Interviewer: The target is a DUF4397 domain-containing protein from Mucilaginibacter, possibly just one domain of it.

Target sequence: MARLFSIGVNYYNATSYTCTIQLSGPTSHTITVAPGTTGSFGPITPGQYTVGIYTTGPGTYNYHLDGGGNSPTFINNDNGHGALYSINAQDNLTVGITN

Our starting antibody Fv: VH: QVQLQESGPGLVKPSETLSLTCTVSGGSISRSPYFWGWIRQPPGKGLEWIGSILAKRIIRYNPSLKSRVTISVDTSKNQFSLKMNSMTAADTAVYYCARAKLWSSSTVEGRVTIYFDYWGQGTLVTVSS VL: QSALTQPPSVSGAPGQRVAISCTGSSANIGGSYDVHWYQQLPRTAPKLLIYGNSKRPSGVPDRFSGSQSGTSASLVITGLQPEDEADYFCQSSEGSDITPVFGTGTKVTVL

The two are predicted to dock like this:
């Protein structure tokens, strides 16, 4: 194929602890995100993903997933060590964690 | 629908500190995947990014202004603020607060950029004796 | 001294097509920093029109389109309407510090 339709994944970690982001779907990705940083990876193939967001820190955190584009999905979850989300990714994703 | 509104003085004396606040309604500053930023527009001129903050902790400043700018968040009031020291006549401008979404290129350098999808109405700040 | 240069003005009759260029360098557009566009109606704040070179937010009509090639980008308005009379700004990022930078602005006049 001479042309691929692909999307980027933005991430942020606004906590004092390391977090891990995992995508499982048409392509698979795992990254470790240092405290207080932003970044991106990709491209990823559009399609259905399971998105995992995990932290090493104690306590509970707000985990965010935004599907981007014209129909953003904004998910908050108060889960101590992590969260799992399902999304049909068709535009840039933003994945993140705050405390 | 998210709305942003700037507040603060319209007149600042040279060498003094500008202090502006942006009140956000219809969405949470601390519980959303957005940067919250300040942009200014001198009369008859273009736009200049001042700085942005995400979730109280991730702060970025325009390198040309960094030495005199501070951006902060008050989560209890759902507000974010700009302080700019040592104001001069060259700082006279309309100051906007704005919400920014993260963006990365499909050609991939792994770098995160921003674009501004909601803007406040703007407030004119004049620096004059 | 803007990193992104736009023509000061363009004009067209209702129904016509106009194009606005945004000329950058290898430090910004040519360095894979995508281009976003804003419409600023008279005495109002800018409003997002195009993001990621060519994507339209909800509510922006498809007569607005964007493209990028090399170190430059273009905004095209087809079917020009009187309400399109406004200033238009491109925006990218620049350098290793990833600083948002805006174009010099273009006034669109509907004849």
């Amino acid at each position: 194929m001479a042309r691929l339709f692909s999307i980027g994944v933005n991430y942020y970690n606004a906590t004092s602890y390391t977090c891990t982001i995992q995508l499982s779907g048409p392509t698979s990705h795992t990254i470790t995100v240092a405290p207080g940083t932003t970044g991106s990876f990709g491209p990823i193939t559009p399609g259905q993903y399971t998105v995992g967001i995990y932290t090493t820190g104690p306590g509970t955190y707000n985990y965010h997933l935004d599907g981007g584009g014209n129909s953003p999905t904004f998910i908050n979850n108060d889960n101590g060590h992590g969260a799992l989300y399902s999304i049909n990714a068709q535009d840039n994703l933003t994945v993140g964690i705050t405390n | 629908q998210v709305q942003l509104q700037e507040s603060g003085p319209g007149l600042v004396k040279p060498s003094e500190t500008l202090s502006l606040t942006c009140t956000v309604s219809g969405g949470s500053i601390s519980r959303s995947p957005y940067f919250w930023g300040w942009i200014r527009q001198p009369p008859g001129k273009g736009l200049e990014w001042i700085g942005s903050i995400l979730a109280k902790r991730i702060i970025r400043y325009n390198p040309s202004l960094k030495s005199r700018v501070t951006i902060s968040v008050d989560t209890s009031k759902n507000q974010f603020s700009l302080k700019m020291n040592s104001m001069t006549a060259a700082d006279t401008a309309v100051y906007y607060c704005a919400r920014a979404k993260l963006w990365s290129s499909s050609t991939v350098e792994g770098r995160v950029t921003i674009y501004f999808d909601y803007w406040g109405q703007g407030t004119l700040v004049t620096v004059s004796s | 001294q803007s990193a992104l240069t736009q023509p000061p003005s363009v004009s067209g009759a209702p129904g016509q097509r106009v194009a606005i260029s945004c000329t950058g360098s290898s430090a910004n557009i040519g360095g894979s920093y995508d281009v976003h566009w804003y419409q600023q109606l008279p005495r109002t704040a800018p409003k997002l029109l195009i993001y990621g070179n060519s994507k339209r937010p909800s509510g922006v009509p498809d007569r607005f389109s964007g493209s990028q090639s090399g170190t430059s980008a273009s905004l095209v308005i087809t079917g020009l309407q009187p309400e399109d009379e406004a200033d238009y700004f491109c925006q990218s990022s620049e350098g290793s510090d990833i600083t948002p930078v805006f174009g010099t602005g273009t006034k669109v006049t509907v004849l």

What is the site like?

Designer: It spans strands and adjoining loops, rich in small polar side chains. All structures and binding outcomes here are computed predictions, not measurements. Binder residues carry HC or LC for heavy or light chain, and the rest are the target's. Numbering is sequential along each chain.

Interviewer: LC Ser58, in CDR-L2, grazes Asn70. Is LC S58K predicted to strengthen binding?

Designer: No, predicted binding stays about the same. Lysine also just grazes Asn70, while hydrogen bonds from HC Arg111 to Ser40 and LC Tyr51 to Asp91 disappear.

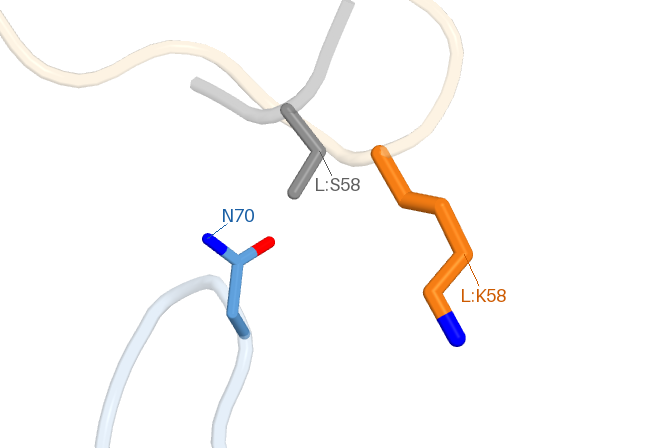
LC S58K beside Asn70, with the old side chain gray, the new one orange and target residues blue. In every panel, a dashed line is a polar contact in that particular model; the discussion ignores those that don't recur across predictions.

Interviewer: HC Phe35, in CDR-H1, rests against Thr38. Does HC F35N weaken predicted binding?

Designer: Yes, severely. No reliable bound arrangement emerges. Small, polar asparagine probably cannot replace the ring's packing, which may also support the binder's loops.

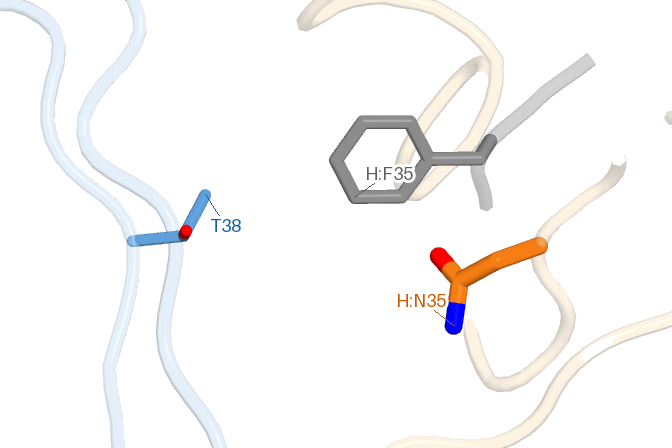
HC F35N with Thr38.

Interviewer: LC Arg56, in CDR-L2, has no consistent target contact. Would LC R56H damage the modelled interface?

Designer: No, binding likely holds. Histidine only brushes Asn70, suggesting a peripheral position.

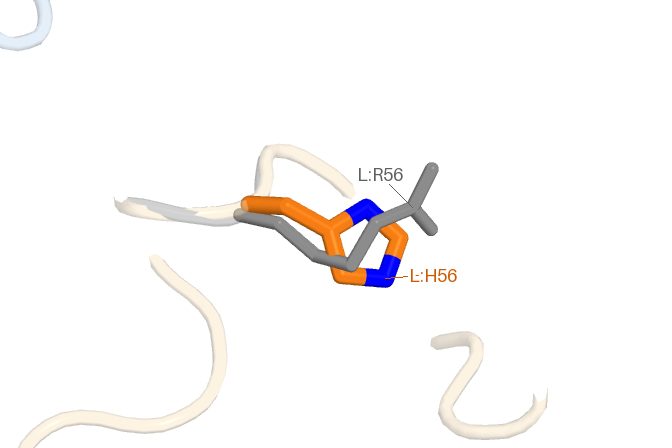
LC R56H, with no target residue near enough to draw.

Interviewer: HC Leu102, in CDR-H3, lies against Asn10 and Thr94, its backbone hydrogen-bonding to Asn10. Is predicted binding enhanced by HC L102W?

Designer: No, greatly diminished. The complex has no dependable pose, perhaps because tryptophan overfills a space suited to leucine.

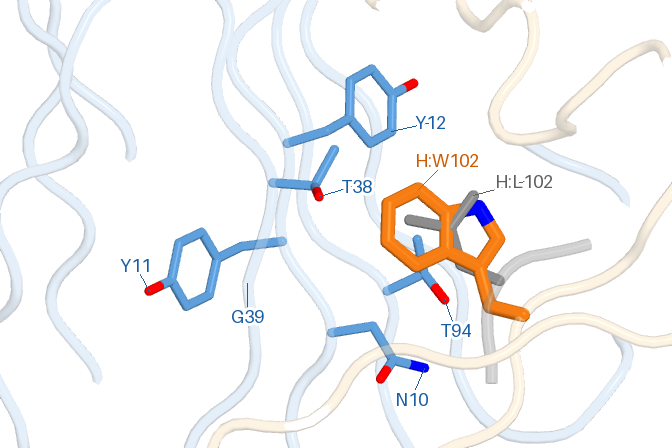
HC L102W among Asn10, Tyr12, Thr38 and Thr94.

Interviewer: HC Tyr34, in CDR-H1, skims Asp66. With HC Y34N, should we expect improvement?

Designer: No, expect a decline. Asparagine makes no lasting contact, and HC Ala55, HC Arg111 and LC Lys55 lose contacts with Thr98, Ser40 and Asp91, respectively. The ring may help position its surroundings.

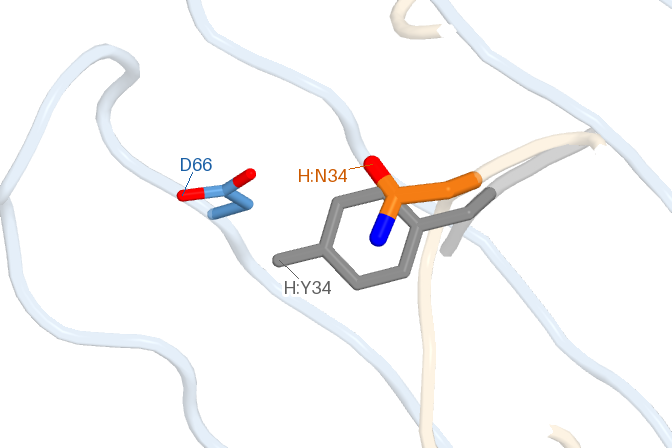
HC Y34N near Asp66.

Interviewer: HC Leu54, in CDR-H2, packs against Tyr12. Does HC L54Y strengthen predicted binding?

Designer: No, it gets much weaker, with no trustworthy pose. A rigid ring probably crowds Tyr12 where leucine fits snugly.

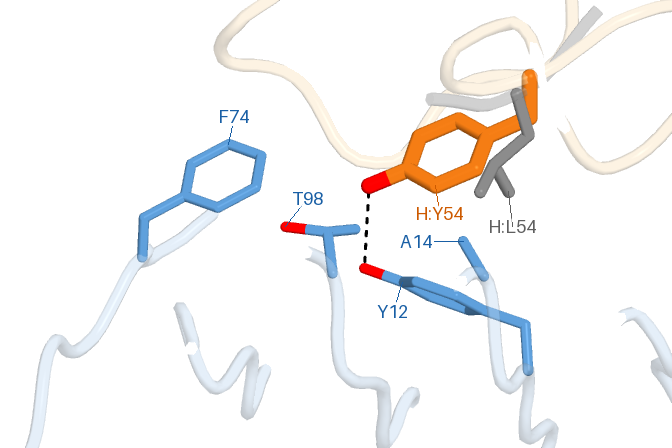
HC L54Y with Tyr12, Ala14 and Thr98.

Interviewer: HC Trp103, in CDR-H3, leans on Asn92. Does HC W103Y weaken modelled binding?

Designer: Yes, it does. Tyrosine keeps that contact and hydrogen-bonds to Asp91, which gains a salt bridge with LC Lys55. But HC Leu102 and HC Ser104 each lose a hydrogen bond to Asn10, so the smaller ring may seat the loop differently.

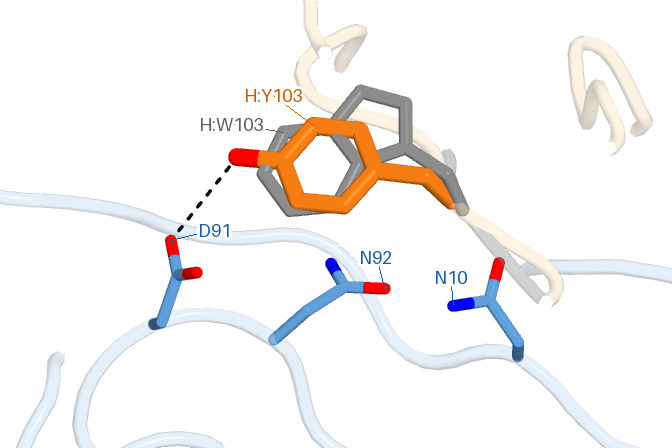
HC W103Y with Asn10, Asp91 and Asn92.

Interviewer: Back to LC Ser58, at the fringe of Asn70. Would LC S58T damage the predicted interface?

Designer: No, binding likely holds steady. Threonine hydrogen-bonds to Asn70, but at an edge, competition from water may cancel the benefit.

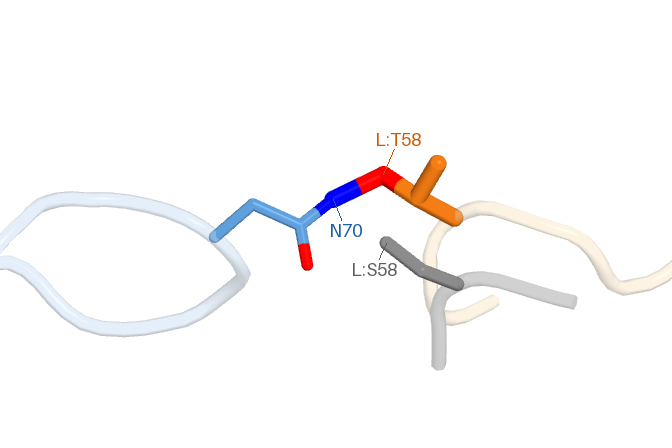
LC S58T beside Asn70.

Interviewer: HC Arg31, in CDR-H1, lightly touches Asn62, His64, Phe74 and Asn76. Is predicted binding enhanced by HC R31H?

Designer: Yes, enhanced, and this becomes the parent sequence. Histidine hydrogen-bonds to Asn62 and Thr98, packs against Asn62 and Asn99, and makes a backbone hydrogen bond to His64, although HC Phe35 leaves Thr38. A compact polar ring seems to settle here better than long, flexible arginine.

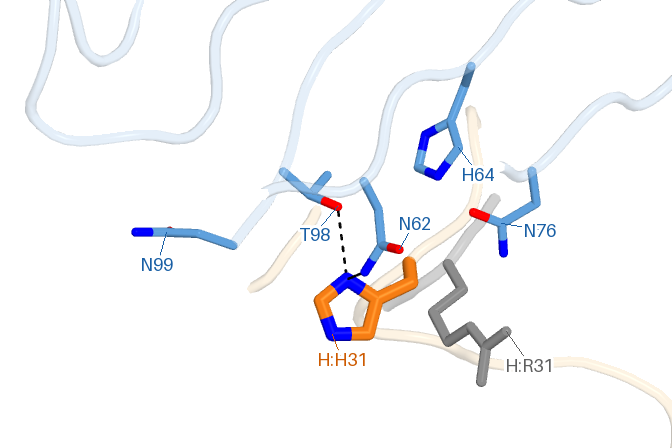
HC R31H with Asn62, His64, Thr98 and Asn99.

Interviewer: HC Ala55, in CDR-H2, sits against Thr98. Should we expect HC A55P to improve on the new parent sequence?

Designer: No, expect a steep decline, with no credible pose. Proline restricts the backbone and removes its amide hydrogen, possibly distorting the loop.

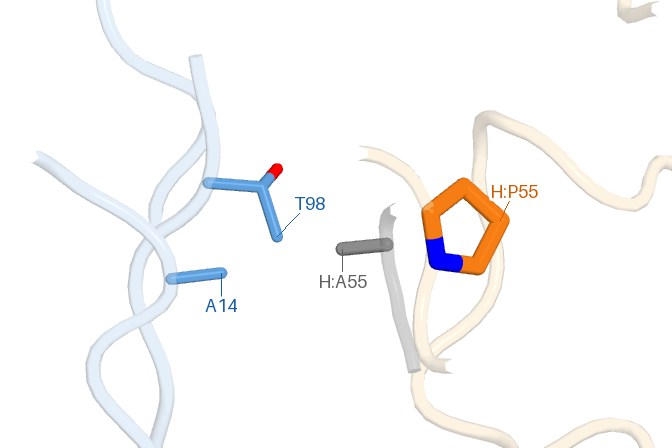
HC A55P near Ala14 and Thr98.

Interviewer: HC Pro33, in CDR-H1, nestles against Tyr12 and Asp66. Does HC P33Y strengthen predicted binding?

Designer: No, it gets far weaker. Tyrosine keeps both contacts, adds His64, and hydrogen-bonds to Asp66 and Ser71. However, the binder shifts, and HC His31 loses its Thr98 bond and its packing against Asn62 and Asn99. The extra bulk probably forces a poorer fit.

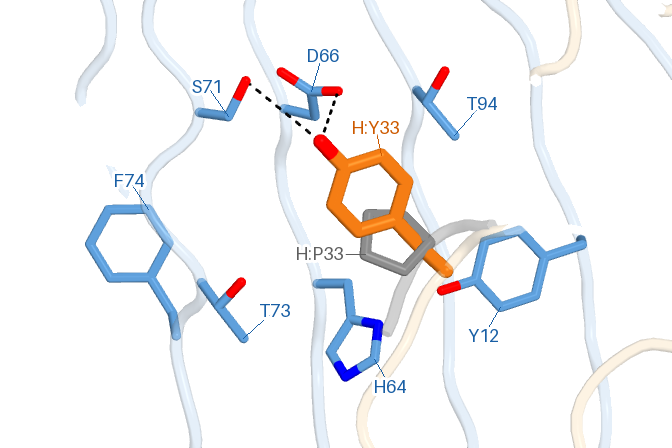
HC P33Y among Tyr12, His64, Asp66 and Ser71.

Interviewer: HC Ser106, in CDR-H3, contacts Ser6 and Ile7. Does HC S106P weaken predicted binding?

Designer: No, it looks unaffected. Proline retains only Ile7. HC His31 gains Phe74 but loses the same contacts as in the previous round, so those losses alone don't explain that decline.

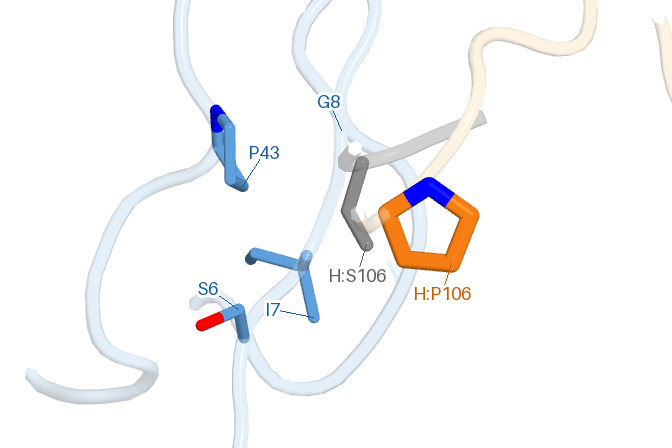
HC S106P near Ser6 and Ile7.

Interviewer: HC Ile58, in CDR-H2, covers Ala14, Gly36 and Thr38. Would HC I58N damage the modelled interface?

Designer: Yes, binding likely suffers badly. Asparagine trades that packing for a hydrogen bond to Thr38. HC Leu102 moves from Thr94 to Thr38, and HC His31 loses Thr98 and Asn99. This patch apparently needs nonpolar cover.

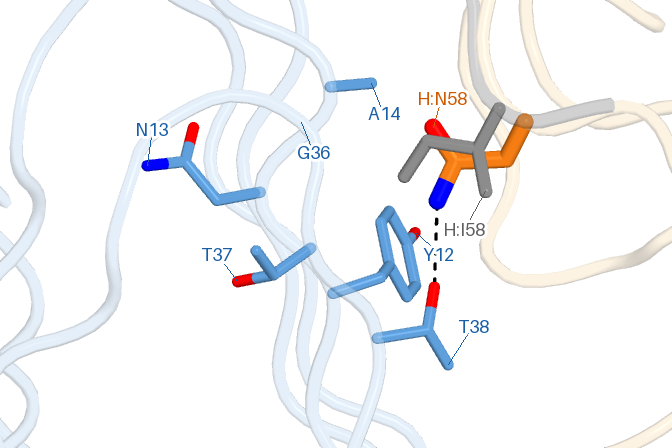
HC I58N with Ala14, Gly36 and Thr38.

Interviewer: Return to HC Trp103, against Asn92. Is predicted binding enhanced by HC W103I?

Designer: No, sharply diminished, and the pose becomes uncertain. Hydrophobicity alone seems insufficient without tryptophan's broad, flat surface.

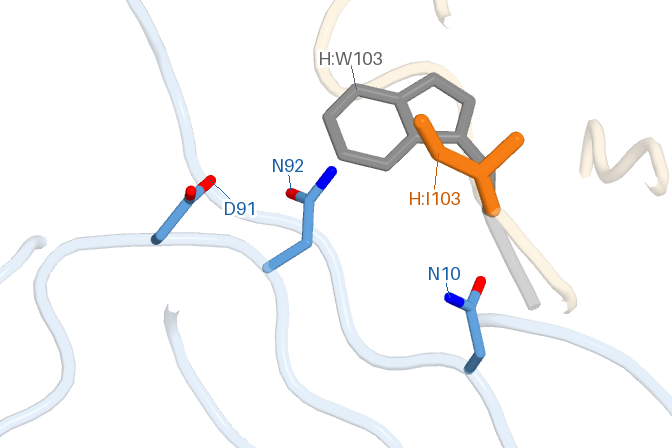
HC W103I with Asn10, Asp91 and Asn92.

Interviewer: LC Ser58 still only grazes Asn70. Should we expect improvement from LC S58G?

Designer: No, expect no meaningful change. Glycine's backbone hydrogen-bonds to Asn70, while LC Tyr51 loses touch with Gly69. As with lysine and threonine, the side chain seems to matter little.

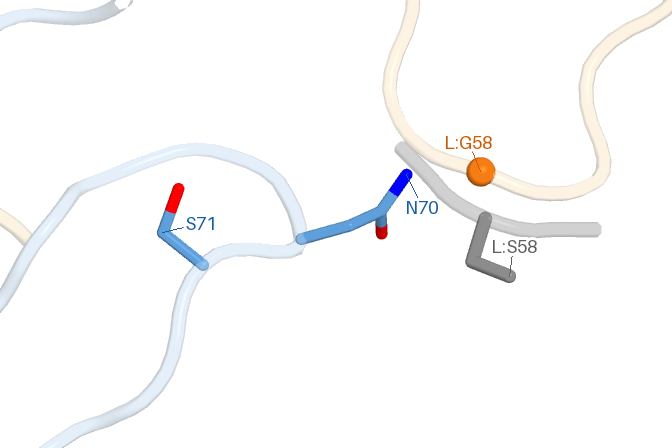
LC S58G near Asn70 and Ser71.

Interviewer: HC Trp103 still rests on Asn92. With HC His31 now present, does HC W103Y strengthen predicted binding?

Designer: No, it gets much weaker. Tyrosine again bonds to Asp91 and touches Asn92, but HC Ser104 loses its Asn10 bond, HC Leu102 leaves Thr94, and HC Ser106 leaves Ile7. Tryptophan's larger ring again appears to seat the loop better.

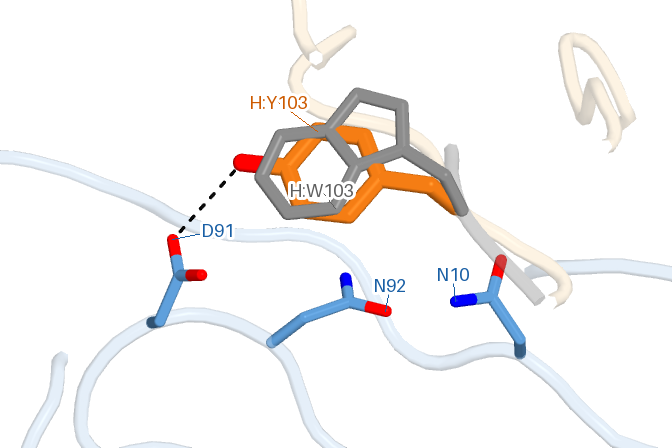
HC W103Y with Asn10, Asp91 and Asn92.

Interviewer: HC Glu109, in CDR-H3, lies against Phe41. Does HC E109D weaken predicted binding?

Designer: No, it strengthens it, and the edit is kept. Aspartate merely brushes Ser40 and HC Ser106 leaves Ile7, but HC Val108 gains Gly8, HC Pro33 gains His64, and HC Tyr34 hydrogen-bonds to Thr73. The charge is unchanged, so the shorter side chain may let the binder settle better.

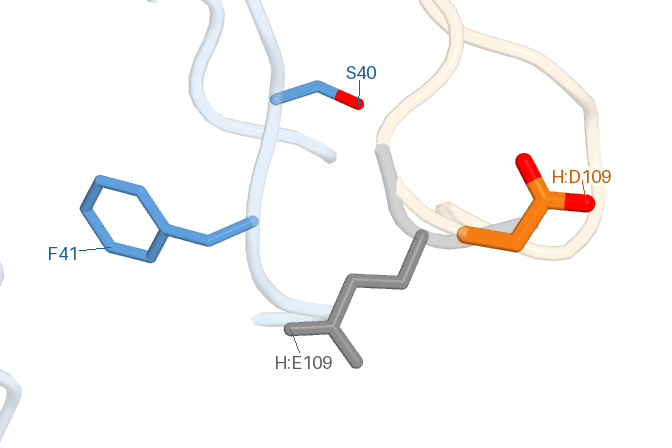
HC E109D near Ser40 and Phe41.

Interviewer: Which design comes out best?

Designer: The one carrying HC R31H and HC E109D. It is predicted to bind far better than the start, with a confidently modelled interface.

Final sequence: VH: QVQLQESGPGLVKPSETLSLTCTVSGGSISHSPYFWGWIRQPPGKGLEWIGSILAKRIIRYNPSLKSRVTISVDTSKNQFSLKMNSMTAADTAVYYCARAKLWSSSTVDGRVTIYFDYWGQGTLVTVSS VL: QSALTQPPSVSGAPGQRVAISCTGSSANIGGSYDVHWYQQLPRTAPKLLIYGNSKRPSGVPDRFSGSQSGTSASLVITGLQPEDEADYFCQSSEGSDITPVFGTGTKVTVL

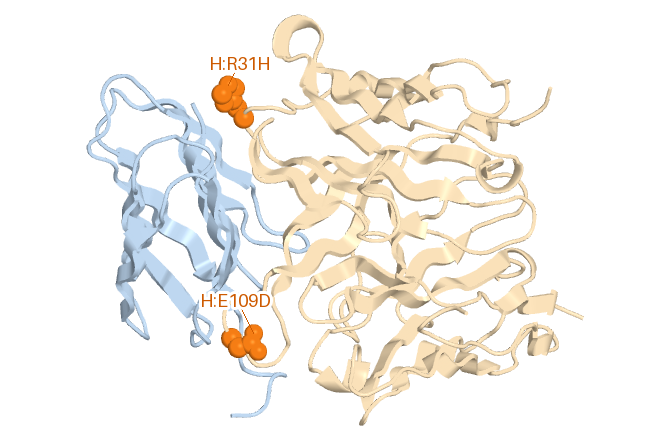
The final complex, with the target pale blue, the binder pale orange and the changed side chains as orange spheres.

Interviewer: What does this target want from a binder?

Designer: The predictions favor closely fitted heavy-chain packing: HC Pro33 and HC Leu54 against Tyr12, nonpolar HC Ile58 over Ala14 and Thr38, HC Leu102 against Asn10 and Thr94, and broad HC Trp103 on Asn92. They also favor compact, polar HC His31 near Asn62, His64 and Thr98, the shorter acid HC Asp109, and aromatic HC Tyr34 and HC Phe35.

Though not varied here, HC Lys101 forms a salt bridge with Asp66, and the backbone of HC Gly110 and HC Arg111 hydrogen-bonds to Ser40. LC positions 56 and 58 and HC position 106 tolerate the edits tried, without gain.

The predictions argue against bulky rings at HC positions 33, 54 and 102, proline at HC position 55, smaller residues at HC position 103, and giving up well-fitted packing for an extra hydrogen bond.